Engineer: What surface does this nanobody cover on the HxlR family transcriptional regulator from Alkalibaculum bacchi?

Analyst: A largely helical face, where hydrophobic side chains lie beside lysines and glutamates. All structures and binding effects here are predictions, as none of these binders has been made or assayed.

Engineer: Here is the target: MKRMQSELQYGSNAGNRYDFKITQKVLAGKWKNILIWNIHLHKNIRFNKFKKFIPDITTKMLSQELKFLCDHDIVEKTIYNYVPPMVVYSLTERGKSLVPILVAMNQWGIHNKDILENKKES

And the starting nanobody: EVQLLESGGGLVQPGGSLRLSCAASGRTSGILSLAWFRQAPGKERELVSEIFDNGILLYADSVKGRFTISRDNSKNTLYLQMNSLKPEDTAVYYCNADVGHKGKLPNYWGQGTLVTVSS

This is the structural model for those sequences.
Amino acid sequence: MKRMQSELQYGSNAGNRYDFKITQKVLAGKWKNILIWNIHLHKNIRFNKFKKFIPDITTKMLSQELKFLCDHDIVEKTIYNYVPPMVVYSLTERGKSLVPILVAMNQWGIHNKDILENKKES
Amino acid sequence: EVQLLESGGGLVQPGGSLRLSCAASGRTSGILSLAWFRQAPGKERELVSEIFDNGILLYADSVKGRFTISRDNSKNTLYLQMNSLKPEDTAVYYCNADVGHKGKLPNYWGQGTLVTVSS
């Protein structure tokens, strides 16, 4: 039995539990969904290629976010012994299961973008 | 392991249609998604369309409304119906399978099928 389950539950319906906090923690911040998407889009991606596809991310932030995703079994890191070493990132099975969720989130956002675009200059 | 074999490529005039097929064999029960990628000469390989095992579909913006991805689970075959073809669609089209089971590779590729759109 998970020791944190009571903190993550919403609603008291027997047999139905709604726990969004785990997903929110995994995808928190600006970069995690963008990184997962780009790794999926390219099927695997070398460390030095990330900034080509995501030019706004700093090397420090890239390293921190990839470490988080690797530590939580979303992303897998493989090191090939070349000079210089080639580091390649791919999605784990758990990481791949997030991709359709990200697709649905993006599709919803595109269909509903007007909720943020209707700001008027005064 | 998963083996993928594409077919259905060829030469077609602009505005024409083609239907690509990808037959999957081997350890297909662990497939999480099937996708079409394409690579034009001198360009990087790009995602065209993908179908996930929960039924969610994805299309690149450049092909929305013209291409339709589908799957026949009884035949383990992925299809791409390509309508209103443009010269920009000229590429080698690859089938890709993402798998969840532990194999030698995290995903598998076919050898590709050439589509040429030219007058």

Numbering runs sequentially along each chain, without an antibody scheme. What do the binder mutations E50Q and F52H in CDR2 and N107Y in CDR3 do?

Analyst: The mutant is predicted to bind far worse. Originally, E50 hydrogen-bonds to target H40 and forms a salt bridge with target K43, while F52 rests on target V99, P100 and V103. N107 only grazes that lysine. No reliable pose emerges afterward. Removing a charge and making a hydrophobic contact polar could both hurt, but neither is isolated.

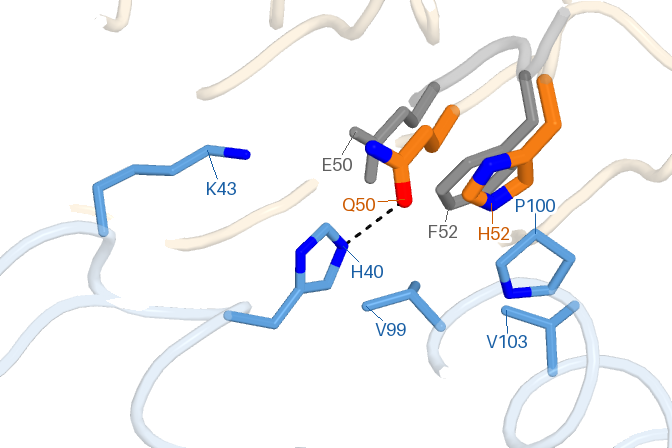
F52H and E50Q near target H40, K43, V99, P100 and V103, with old side chains gray, new ones orange and target residues blue. These views use one predicted model apiece and draw its polar contacts as dashes; some don't hold up in repeat predictions, and the text doesn't count them.

Engineer: What about I56V and L58F in CDR2, with K104R in CDR3?

Analyst: Predicted affinity is higher, making this the best design so far. V56 still meets target P100 and V103, and F58 still meets target W37 and V103. Position 104 has no lasting contact before or after. Binder L47 now reaches target W37, and binder D98 hydrogen-bonds to target H40. An aromatic ring may suit the neighboring tryptophan, though the credit belongs to the set.

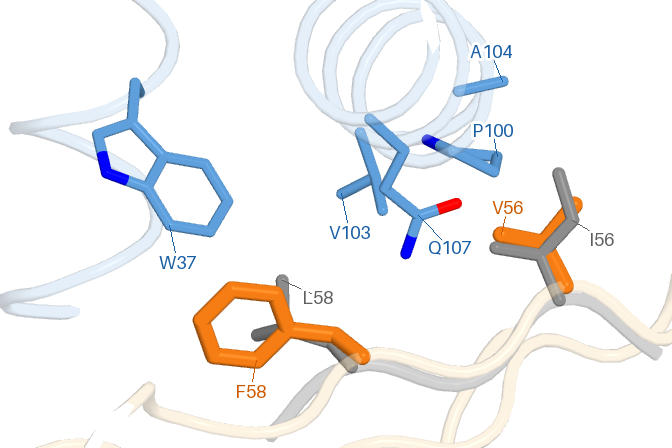
I56V and L58F beside target W37, P100 and V103.

Engineer: Building on that, L32W in CDR1 with F52I and L57F in CDR2?

Analyst: The predicted effect is negative, so these are dropped. W32 extends from target K96 to E93 and S97, but I52 keeps only target P100, and position 57 loses its backbone hydrogen bond to target Q107. The binder shifts, gaining salt bridges elsewhere while F58 leaves target V103. Poorer coverage of the hydrophobic patch is a plausible cause.

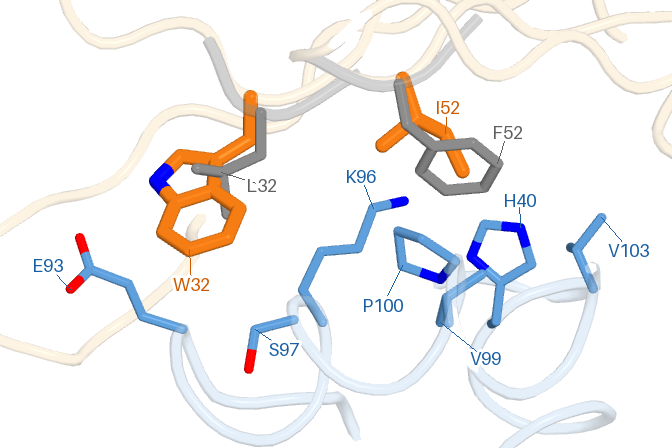
F52I and L32W with target E93, K96, S97, V99, P100 and V103.

Engineer: And L32P with D98N and N107A in CDR3?

Analyst: By the model, this mutant is much less likely to bind. L32 lies against target K96, N107 against target K43, and D98 forms salt bridges with both lysines. The mutant has no dependable placement, perhaps because the mutations disturb the surroundings of both lysines at once.

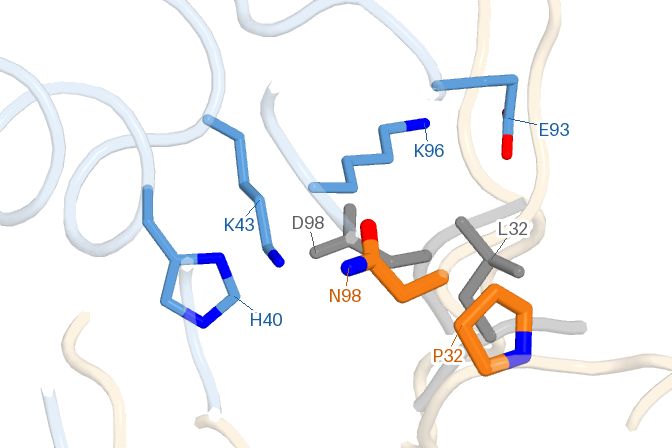
D98N and L32P near target H40, K43, E93 and K96.

Engineer: How does D98P fare alone?

Analyst: Predicted affinity is about the same, and D98 stays. Proline still touches target K96 but gives up the salt bridges and the bond to target H40. Binder V99 and P106 lose their backbone bonds to target K96, while binder S33 and E50 engage it, and binder G103 bonds to the backbone of target E93. These replacements may offset the losses.

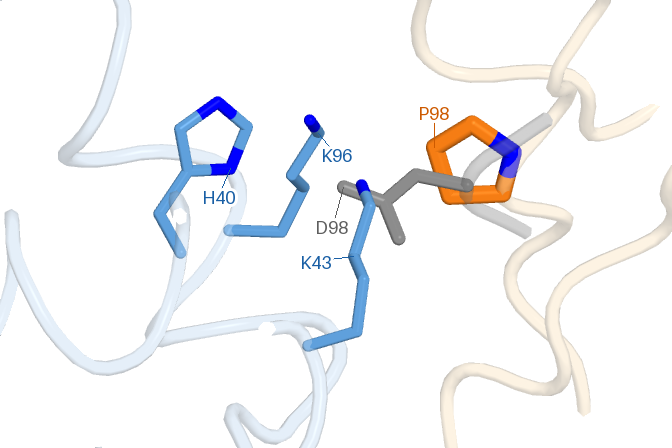
D98P beside target H40, K43 and K96.

Engineer: What of F52L with N96M and K102R in CDR3?

Analyst: The predicted effect is strongly negative, with no trustworthy pose. Leucine removes the ring covering target V99, P100 and V103, and methionine removes the amide that hydrogen-bonds to target K43. Either could matter. K102 only brushes target E76 beforehand.

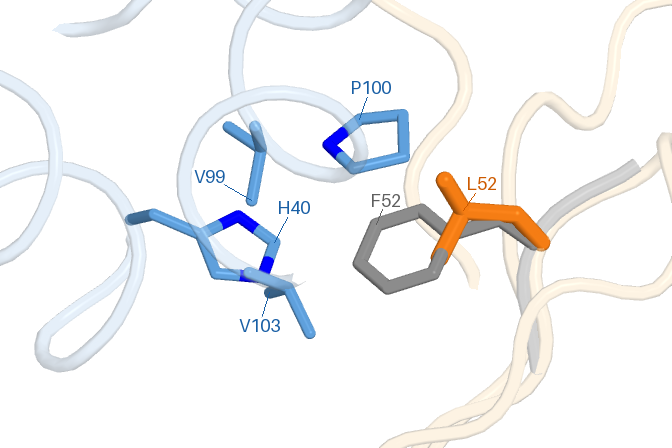
F52L laid onto the earlier design's pose, near target H40, V99, P100 and V103.

Engineer: What happens with G100N in CDR3?

Analyst: It is predicted to bind better and becomes the best design so far. Glycine scarcely reaches target E93, whereas asparagine settles against it. Target K96 also changes partners, losing the backbones of binder V99 and P106 and gaining binder S33, E50 and F52. The benefit may come from the new contact or this rearrangement.

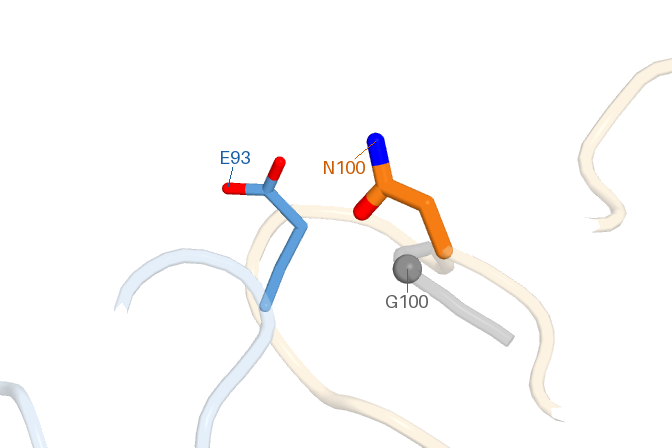
G100N next to target E93.

Engineer: Suppose N100G reverses that, alongside P106L and N107H in the same loop?

Analyst: The predicted effect is positive, and this mutant is carried forward. G100 again only skims target E93, position 106 still has no stable contact, and H107 lies against target K43 as asparagine does. However, the backbones of binder H101 and G103 now hydrogen-bond to target E93. The combination may reshape CDR3 so that its backbone takes over from the N100 side chain.

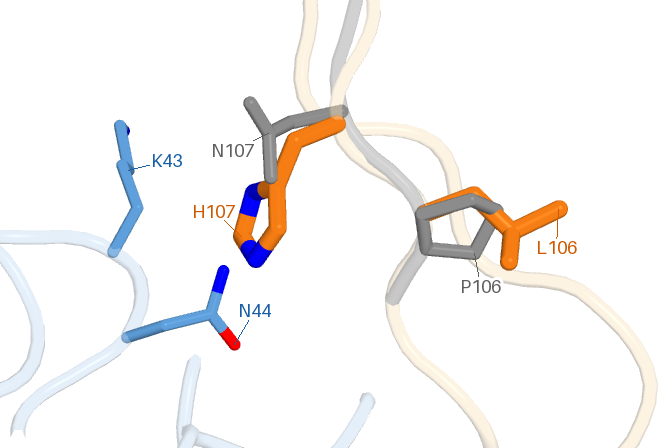
N107H and P106L with target K43 and N44.

Engineer: And R104T?

Analyst: Predicted binding is essentially unchanged, so arginine remains. R104 by now forms a salt bridge with target E76, on a strand, which threonine hardly reaches. Binder H101 also loses its bond to target E93. The contacts don't explain why these losses cost so little.

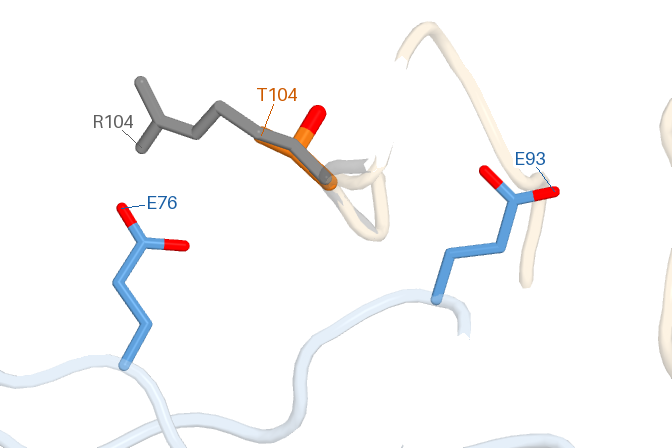
R104T near target E76 and E93.

Engineer: What about S33D, V56F and G103V, one in each CDR?

Analyst: Predicted affinity is far lower, and no convincing pose remains. Beforehand, S33 hydrogen-bonds to target K96, V56 fits against target P100 and V103, and the G103 backbone bonds to target E93. Added bulk at 56 or 103 might crowd these close approaches, though S33D could also contribute.

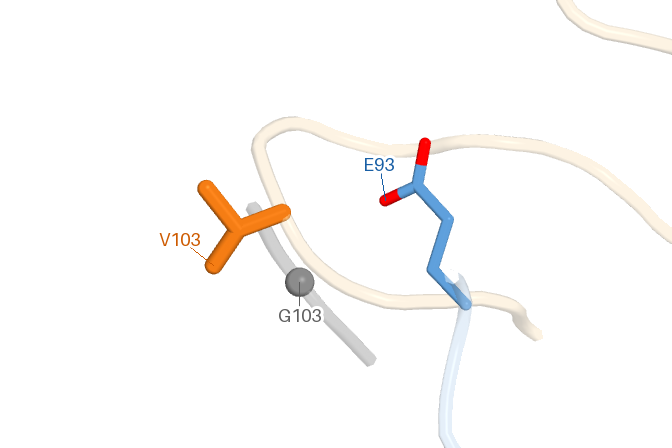
G103V laid onto the earlier design's pose, beside target E93.

Engineer: What does D98Q do by itself?

Analyst: This mutant is predicted to bind far worse. Glutamine touches and hydrogen-bonds to target K96, but the salt bridges to both lysines disappear. Target K43 also loses binder F37 and N96, and target W37 loses binder L47. Since proline is tolerated in an earlier design, charge alone is an incomplete explanation. The longer side chain may unsettle its neighbors without bringing compensating contacts.

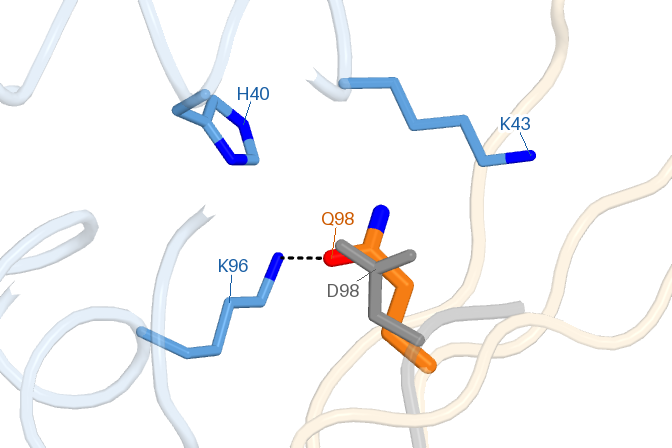
D98Q with target H40, K43 and K96.

Engineer: And L32W on its own?

Analyst: The predicted effect is neutral, and leucine stays. Tryptophan keeps target K96, adds target E93 and S97, and hydrogen-bonds to that glutamate, while binder H101 loses its own bond there. This may be an even trade. It also suggests that the earlier mutant containing W32 suffers from its other mutations, although the background differs.

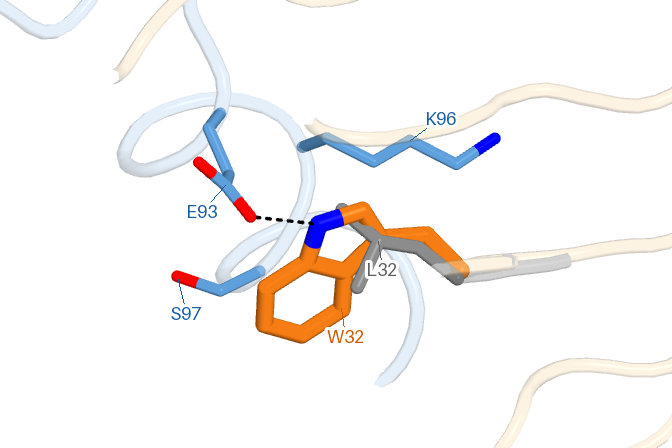
L32W beside target E93, K96 and S97.

Engineer: How about D98W, K102E and L105E, all in CDR3?

Analyst: The model makes binding much less likely and cannot settle on a pose. D98 pairs with target K43 and K96, L105 nestles against target L91 and K96, and K102 grazes target E93. Tryptophan may crowd the lysines, while the glutamates put negative charge near a leucine and another acid. Their individual costs are unknown.

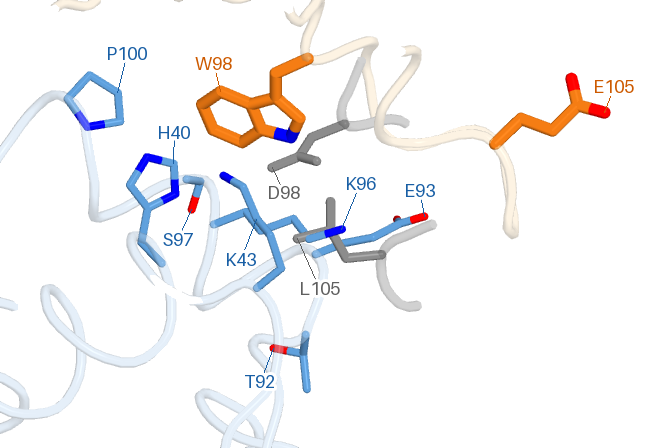
D98W and L105E near target H40, K43, E93 and K96.

Engineer: What follows from H101R?

Analyst: Predicted affinity holds about level, so histidine is retained. The backbone hydrogen bond from this CDR3 position to target E93 fades to a glancing contact. As with R104T and L32W, that bond appears dispensable.

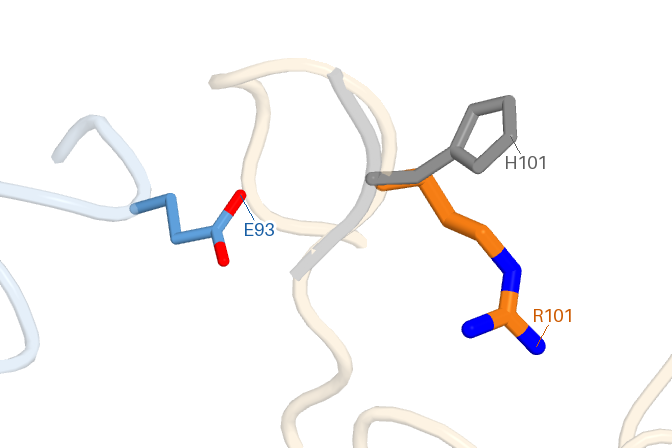
H101R next to target E93.

Engineer: And F52G, F58L and N96G?

Analyst: Predicted affinity is much lower, without a credible pose. F52 covers target K96, V99, P100 and V103, F58 meets target W37 and V103, and N96 hydrogen-bonds to target K43. Leucine at 58 supports a pose in the starting design, so the glycines, which remove side chains and loosen the backbone, are the likelier causes.

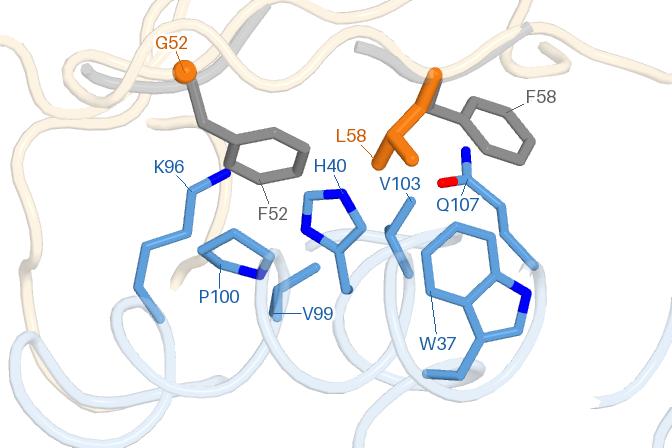
F52G and F58L laid onto the earlier design's pose, with target W37, K96, V99, P100 and V103.

Engineer: Which design is best overall?

Analyst: The one carrying I56V, L58F, K104R, P106L and N107H. It has a confidently modelled interface and is predicted to bind far better than the start.

Its sequence is: EVQLLESGGGLVQPGGSLRLSCAASGRTSGILSLAWFRQAPGKERELVSEIFDNGVLFYADSVKGRFTISRDNSKNTLYLQMNSLKPEDTAVYYCNADVGHKGRLLHYWGQGTLVTVSS

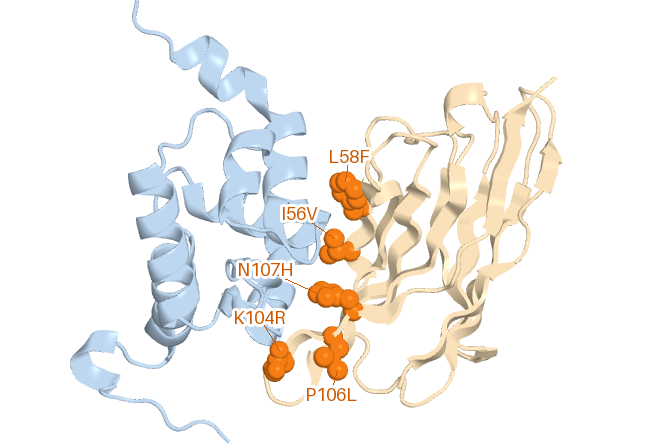
The final complex, with the target pale blue, the binder pale orange and side chains that differ from the start as orange spheres.

Engineer: So what does this target want from a binder?

Analyst: The predictions favor hydrophobic cover over target W37, V99, P100 and V103, using aromatic rings at binder 52 and 58 and a compact side chain at 56. Around target H40, K43 and K96, they favor acidic or polar partners, namely binder S33, E50, N96 and D98, with nonpolar support from L32, F37, L105 and W109. They also favor a CDR3 backbone that approaches target E93 closely, with glycine at 103. Most of these preferences are inferred from contacts and combined mutations.

Binder positions 32, 101 and 104 tolerate the single substitutions tried. The clearest thing to avoid is glutamine at 98. The predictions also disfavor combinations that replace F52, strip polar partners from the target's lysines, or add bulk at binder 56 and 103.